# Fitting a helical minibinder to a Bacillaceae thioredoxin family protein

How can a small protein cover an oily patch without stranding polar groups along its edges? That was the problem posed by this site on a thioredoxin family protein from Bacillaceae. The target offered a helix bearing V35, M39, V42 and L46, with charged E45 at the rim, and a neighboring stretch running from F90 through V93 and P94 to L105.

Target sequence: MTLQEWELSEFQENVEGKKTFAYYLYTPMCGTCQVASKMLEVAKELTPDFIIGKSDLNFVPLLANRYEVESVPCLIIFEDGYPIDKIYAFRSVPDLLEKLNREKL

Starting binder, 81 residues: GKKEFLKMLLNALAAAFAVELAKKGIDLNEDELFDGFKDYVKDFFKENEDFGEEYFKEFDDDDFEEQIKIARKLMKYIKSR

Predicted complex (target, then binder):
Amino acid sequence: MTLQEWELSEFQENVEGKKTFAYYLYTPMCGTCQVASKMLEVAKELTPDFIIGKSDLNFVPLLANRYEVESVPCLIIFEDGYPIDKIYAFRSVPDLLEKLNREKL
Amino acid sequence: GKKEFLKMLLNALAAAFAVELAKKGIDLNEDELFDGFKDYVKDFFKENEDFGEEYFKEFDDDDFEEQIKIARKLMKYIKSR
Repeated sequence: MTLQEWELSEFQENVEGKKTFAYYLYTPMCGTCQVASKMLEVAKELTPDFIIGKSDLNFVPLLANRYEVESVPCLIIFEDGYPIDKIYAFRSVPDLLEKLNREKL
Repeated sequence: GKKEFLKMLLNALAAAFAVELAKKGIDLNEDELFDGFKDYVKDFFKENEDFGEEYFKEFDDDDFEEQIKIARKLMKYIKSR
């Protein structure tokens, strides 16, 4: 299942709507980003109701500054429109599921 | 580092493999799961030119065994839902 690419406005709508979601930031030609994307696609398949969107950081540079994104791949977890976790280490799919569901497997 | 990248990649493949088996209702014993996963990984490298086949040779049996434990954990999770 492919993650939905978000425009900046779609991201802003989820924040302003006080949604709970995960936001994945990447760049093209990044090998670790390709693997992280596949890990998130598997995780999404196992938790299909959880909102996950993605953006190429080159098209949302203001967000890199706002959320202090230091490197890619980066996953930011939002709860009720507020960032509560920022993940750079994509260790395993079970680990990602625990972060998305906020519960242990 | 290269080691961390390869671990990350192998985990992604193990998770994808586990989901495919669960969706198809396929139940494998330990030897079948091990051999099946190695074949799954080998096929991935044959079909994905970006990663190159030489990366497959970087994995030893311990790497595969570690990821099989994770795959079984995911399969149990899927069954319990």

The binder met this surface with helices 1 and 4. All structures and binding outcomes here came from computation, with nothing measured in an experiment. Each candidate carried a few mutations, always in the binder, and was compared with the parent, the best design up to that point.

## The two contact helices

The first candidate combined K57→E, D60→S and I70→E. Only I70, in helix 4, had a steady contact, resting on target P94. After these mutations, the binder was predicted to hold on about as tightly as the parent, which was kept. E70 only grazed target S92 and P94, and binder K73 left target L105, suggesting that both original contacts were dispensable.

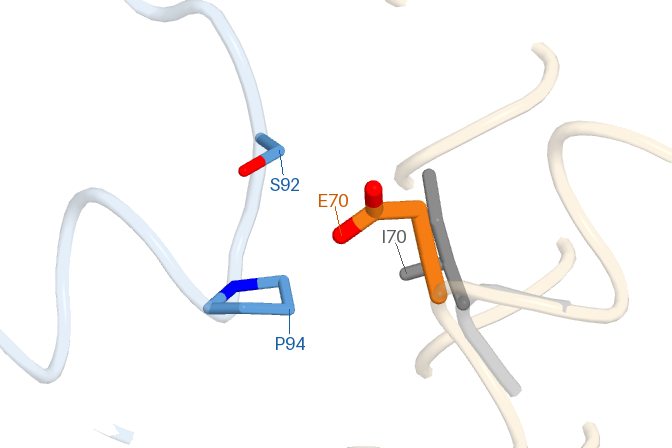
I70→E beside target S92 and P94, with the old side chain gray, the new one orange and target residues blue, as in all close-ups. Only one of the repeated predictions is pictured each time, with dashes for its possible hydrogen bonds; the description keeps to bonds found in a majority of the models.

F5→H and L9→T both lay in helix 1, where F5 covered target G31, T32 and V35, and L9 also leaned on V35. The pair left a weaker binder in the prediction. H5 lost G31, T9 hardly reached V35, and binder M8 came away from target A36, M39 and F90. Two more polar side chains probably made a poorer cover for the valine.

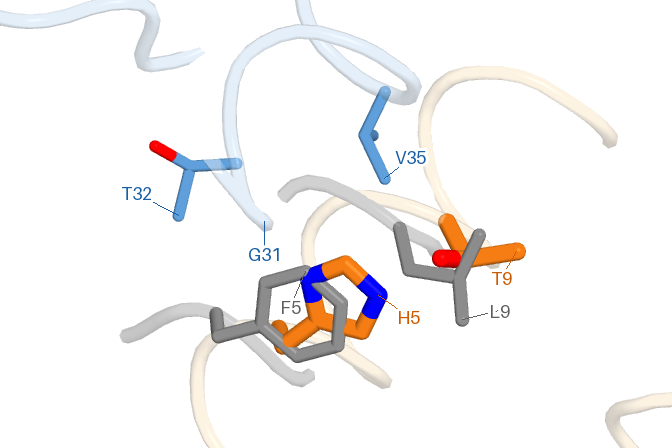
F5→H and L9→T with target G31, T32 and V35.

F5→E replaced the same ring over target G31, T32 and V35, alongside D50→N in a loop with no steady target contact. For this binder, the mutations were computed to be binding-neutral, and the parent stayed. E5 kept G31 and T32 but not V35, while binder A12 and V19 gained target M39 and E45, respectively. An aromatic ring was evidently not essential at position 5.

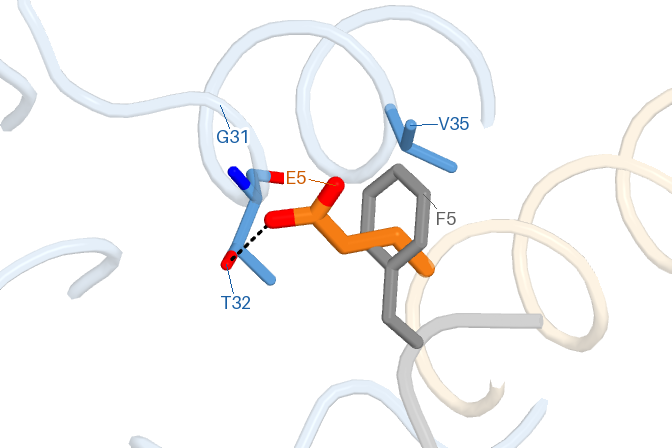
F5→E with target G31, T32 and V35.

M8→R came with Y77→K. M8 nestled among target V35, A36, M39 and F90, while Y77 hydrogen-bonded to target N101 and lay against L105. These mutations probably left the binder attached far less tightly, as modelled. No reliable bound arrangement emerged. Burying a charge in the nonpolar surroundings of M8 would be costly, though the loss of the tyrosine could also have mattered.

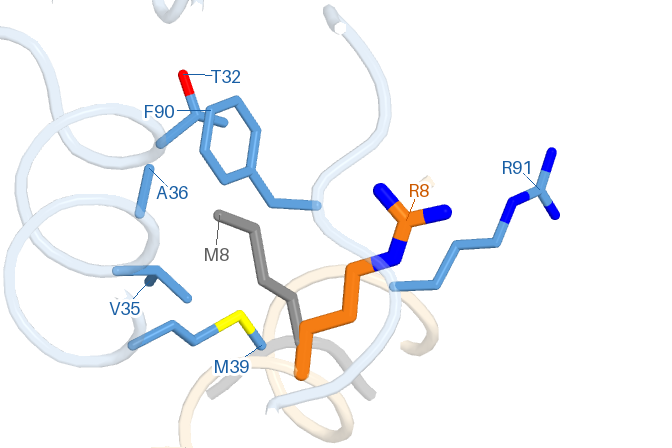
M8→R with target T32, V35, A36, M39, F90 and R91.

M8→Y changed that methionine among target V35, A36, M39 and F90 again, now with A15→T, where the alanine touched target V93. With these swapped in, the binder ended up much weaker by prediction. The complex could not be placed with confidence. A rigid ring and a branched threonine might each have crowded a space fitted to a flexible or small side chain.

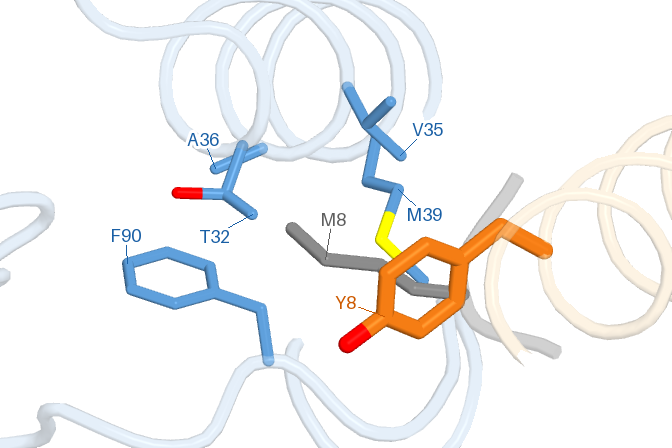
M8→Y with target T32, V35, A36, M39 and F90.

N11→A and L74→A shortened one residue on each helix. N11 sat against target S92 and hydrogen-bonded to the backbone of V93, and L74 rested on target P94. The predicted effect on binding was strongly detrimental, with no dependable docking. Alanine could supply neither the amide's hydrogen bond nor the leucine's bulk, and either loss might have been responsible.

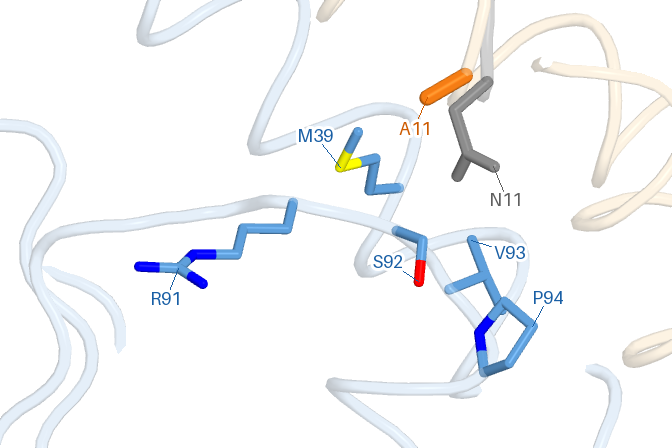
N11→A with target M39, R91, S92, V93 and P94.

## The edges of the site and the supporting fold

F5→S, F51→Q and K73→Q were made together. F5 covered target G31, T32 and V35, loop residue F51 brushed target Q34, and K73 lay on target L105. Afterward the modelled binder held on more loosely than the parent. S5 only skimmed T32 and V35, Q51 had no steady partner, and Q73 shifted to target P94. Serine may have been too short to cover what the longer glutamate had still reached.

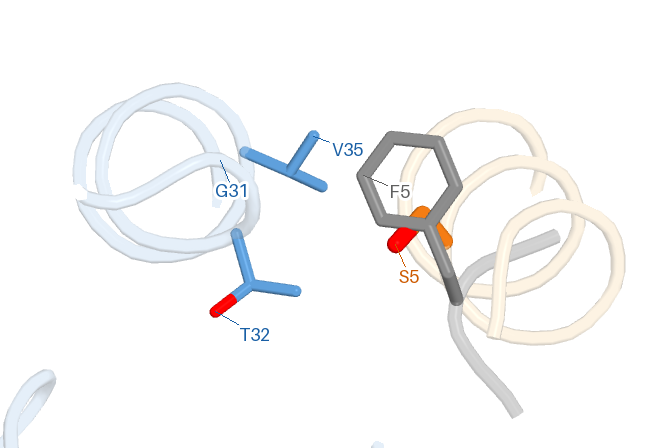
F5→S with target G31, T32 and V35.

The next candidate carried F51→I, L74→M and I78→Y, at residues that had grazed target Q34, rested on P94 and rested on L46, respectively. The set left an equally good binder in the calculation and was not carried forward. I51 made no steady contact, M74 spread across target V93, P94 and L97, and Y78 stayed on L46. Helix 4 appeared to accept other large, mostly nonpolar residues, but the extra contacts brought no net benefit.

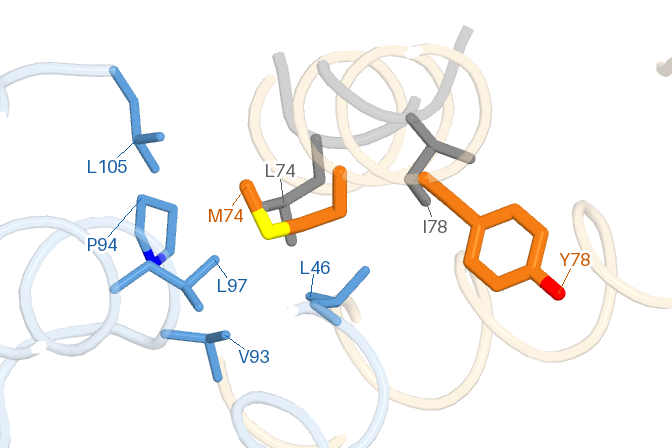
L74→M and I78→Y with target L46, V93, P94, L97 and L105.

A22→V in helix 1 and F56→Y in helix 3 changed residues with no steady target contact. For this binder, the pair was predicted to help binding, and the candidate became the parent. Neither new residue engaged the target, although binder L74 now met target L46 and binder K73 left L105. The contacts did not clearly explain the gain; altered packing within the binder was one possibility.

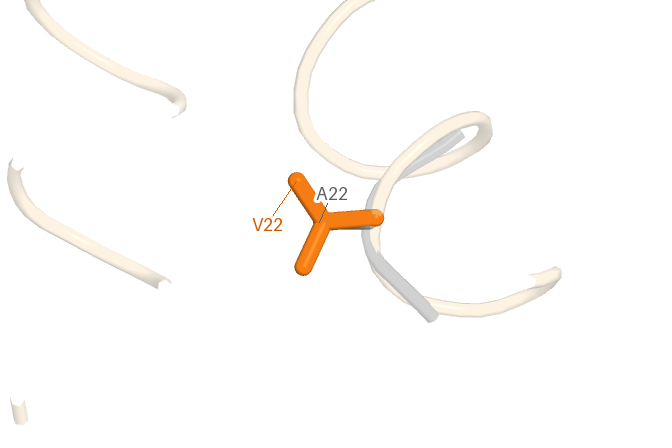
A22→V, with no target residue close enough to be drawn.

## The nonpolar middle and its flanks

M8→Y was next combined with F51→Q and Y77→L. In the new parent, M8 touched target V35, A36, M39 and F90, F51 skimmed Q34 and V35, and Y77 lay on L105. The mutations probably left the binder gripping far less tightly, according to the prediction. Its position on the target became uncertain. All three candidates that replaced M8 had now fared badly with differing companion mutations, which pointed to the methionine without isolating it.

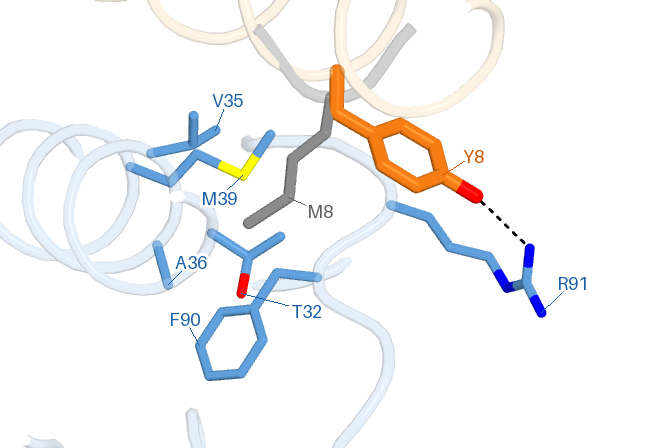
M8→Y with target T32, V35, A36, M39, F90 and R91.

L9→R and L74→R put arginines where leucines had met target V35 and L46, respectively. With both swapped in, the binder was expected to be much weaker, and no convincing complex formed. Charged groups would have had to shed water against nonpolar partners. For position 74, this fitted the earlier candidates, where methionine was tolerated and alanine accompanied a large drop.

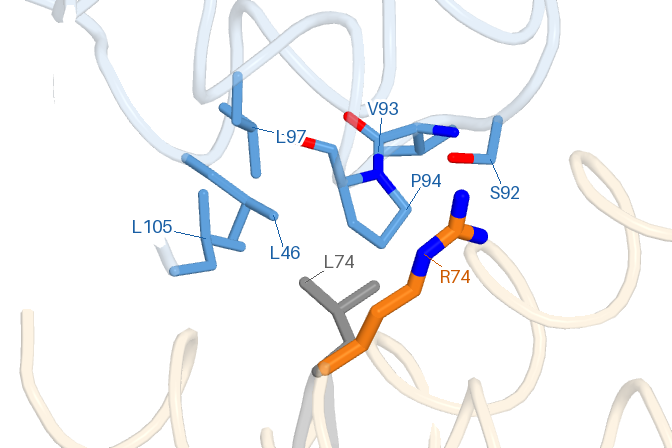
L74→R, with the variant laid onto the earlier design's pose, among target L46, S92, V93, P94, L97 and L105.

F5→M and V19→I both changed helix 1. In this parent, F5 touched target T32 and V35, and V19 touched target L46. The computed effect on binding was favorable, making this candidate the parent. M5 reached G31 as well, and I19 kept L46. Binder A12 and A16 settled onto target M39 and V42, while binder M8 traded target F90 for T32. A flexible methionine and a slightly larger branched residue may together have seated the helix better.

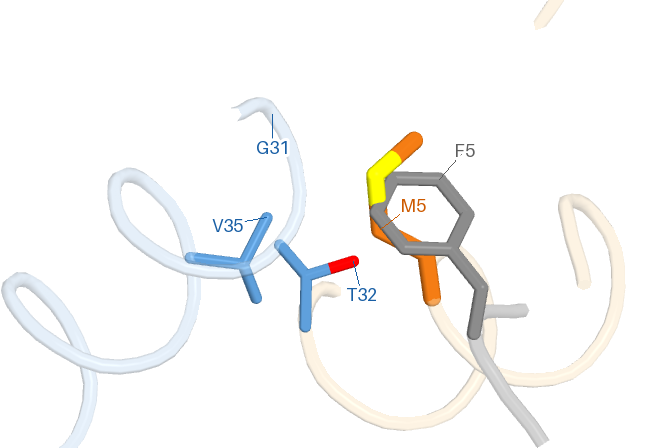
F5→M with target G31, T32 and V35.

M5→P, A16→K and Y77→H altered residues lying on target G31, T32 and V35, on V42, and on L105, respectively. After these mutations, the binder was predicted to hold on more loosely than the parent. K16 kept V42 and formed a salt bridge with target E45, and H77 kept L105. However, P5 barely reached T32 and V35, and binder L9 lost V35. Uncovering that valine, perhaps through proline distorting the helix, may have outweighed the new charge pair.

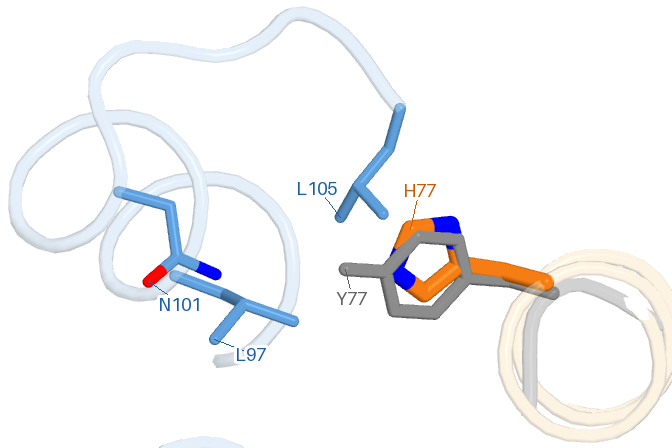
Y77→H with target L97, N101 and L105.

M5→N was paired with N11→F. M5 covered target G31, T32 and V35, while N11 touched target S92 and bonded to the V93 backbone. The pair left a far weaker binder by prediction, with no trustworthy placement. Phenylalanine, like alanine before it, could not make that hydrogen bond, so the amide looked important, although the short, polar N5 could have contributed.

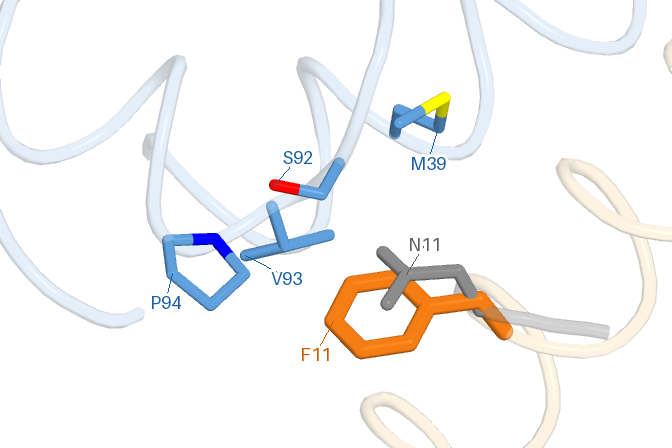
N11→F with target M39, S92, V93 and P94.

## The loop around position 50 and the target's V42–L46 stretch

L33→M in helix 2 came with D50→L and G52→P in the loop. None of the old residues had a steady target contact. For this binder, the set was computed to help binding, and it became the parent. The only new contact was a light touch of L50 on target Q34, seemingly too little to explain the result. Proline might have stiffened the loop, but its share could not be separated.

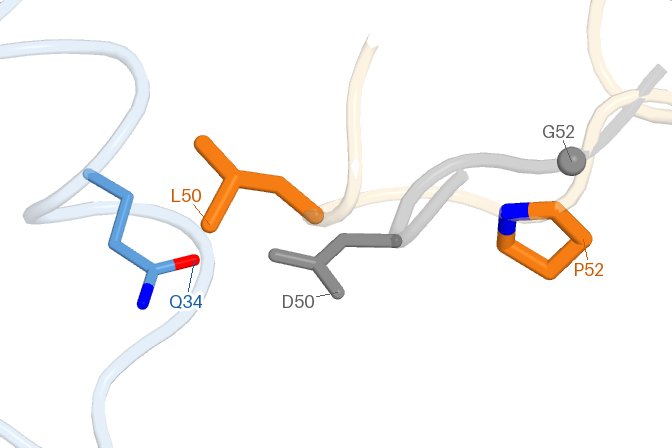
D50→L and G52→P near target Q34.

A16→L enlarged the alanine against target V42, while E58→M changed a helix 3 residue with no steady contact. These probably left the binder attached less tightly, as modelled. L16 still touched only V42, and M58 found no partner. Both larger residues tried at position 16 had appeared in weaker candidates, suggesting limited room, though neither was tested alone.

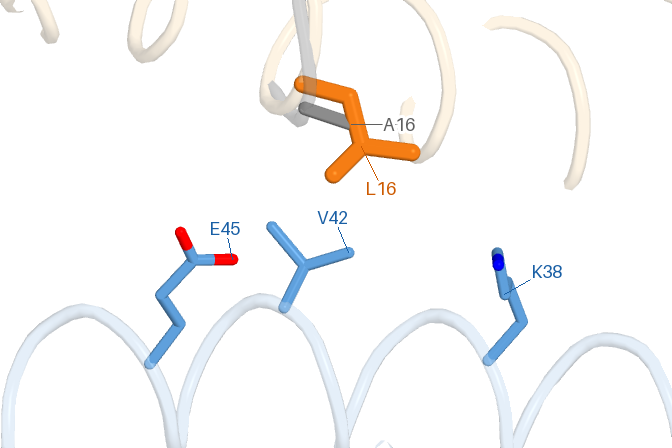
A16→L with target K38, V42 and E45.

N48→D and E49→K changed the charges of two loop residues that made no steady target contact. With these swapped in, the binder was predicted to bind just like the parent, which was retained. D48 and K49 likewise stayed clear of the target, which likely accounted for the indifference.

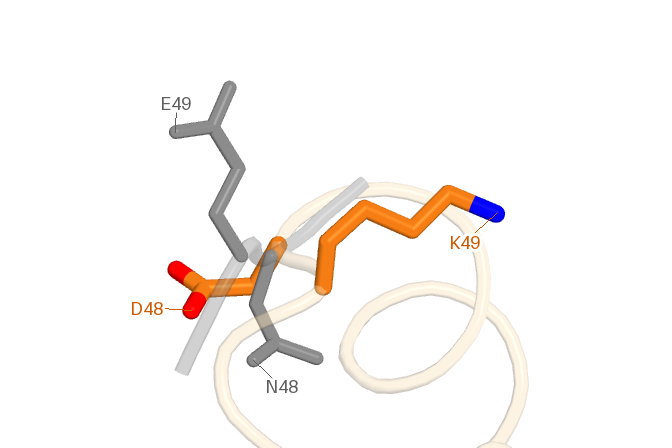
N48→D and E49→K, with no target residue near enough to be drawn.

L9→I and I78→E altered the residues on target V35 and L46, respectively. The predicted effect on binding was severely detrimental. Both contacts persisted, but binder M5 lost target G31 and V35, and binder A16 lost V42, despite a few gains elsewhere. E78 set a charge against a leucine and near acidic target E45, while isoleucine's branching may have shifted helix 1. Either could have unsettled the fit.

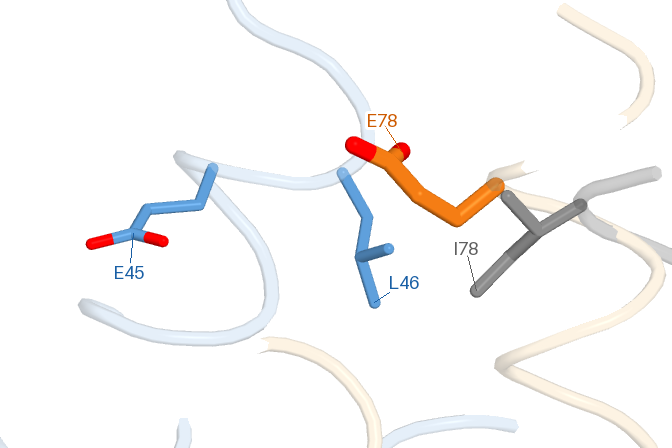
I78→E with target E45 and L46.

## What the target asked of a binder

The best design carried F5→M, V19→I, A22→V, L33→M, D50→L, G52→P and F56→Y. It was predicted to bind far better than the start, with a confidently modelled interface.

Final sequence: GKKEMLKMLLNALAAAFAIELVKKGIDLNEDEMFDGFKDYVKDFFKENELFPEEYYKEFDDDDFEEQIKIARKLMKYIKSR

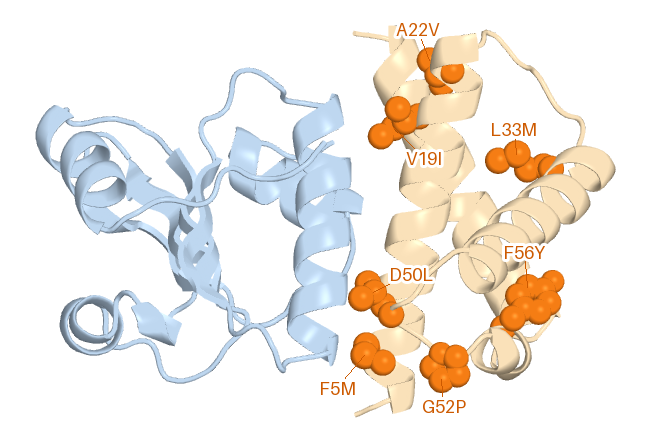
The whole final complex, with the target pale blue, the binder pale orange and side chains that differ from the start as orange spheres.

Mutations always came in groups, so preferences at single positions remained inferences. The predictions favored a nonpolar face on binder helix 1: a long side chain such as methionine at 5 and leucine at 9 over target V35, flexible M8 against target V35, A36 and M39, and a branched hydrophobe at 19 on target L46. Small alanines suited 12, 15 and 16, facing target M39, V93 and V42. Two polar contacts persisted along this helix, N11 to the target's V93 backbone and K23 to target E45.

On binder helix 4, the predictions favored large, mostly nonpolar residues at 74 and 78 around target L46, with Y77 on target L97 and L105 and R81 just beyond, hydrogen-bonded to the L46 backbone. Position 70 was more forgiving, and changes off the interface were worth exploring. The predictions argued against charges at binder positions 8, 9, 74 and 78, a ring at 8, short residues or proline at 5, extra bulk at 15 or 16, and losing the amide at 11.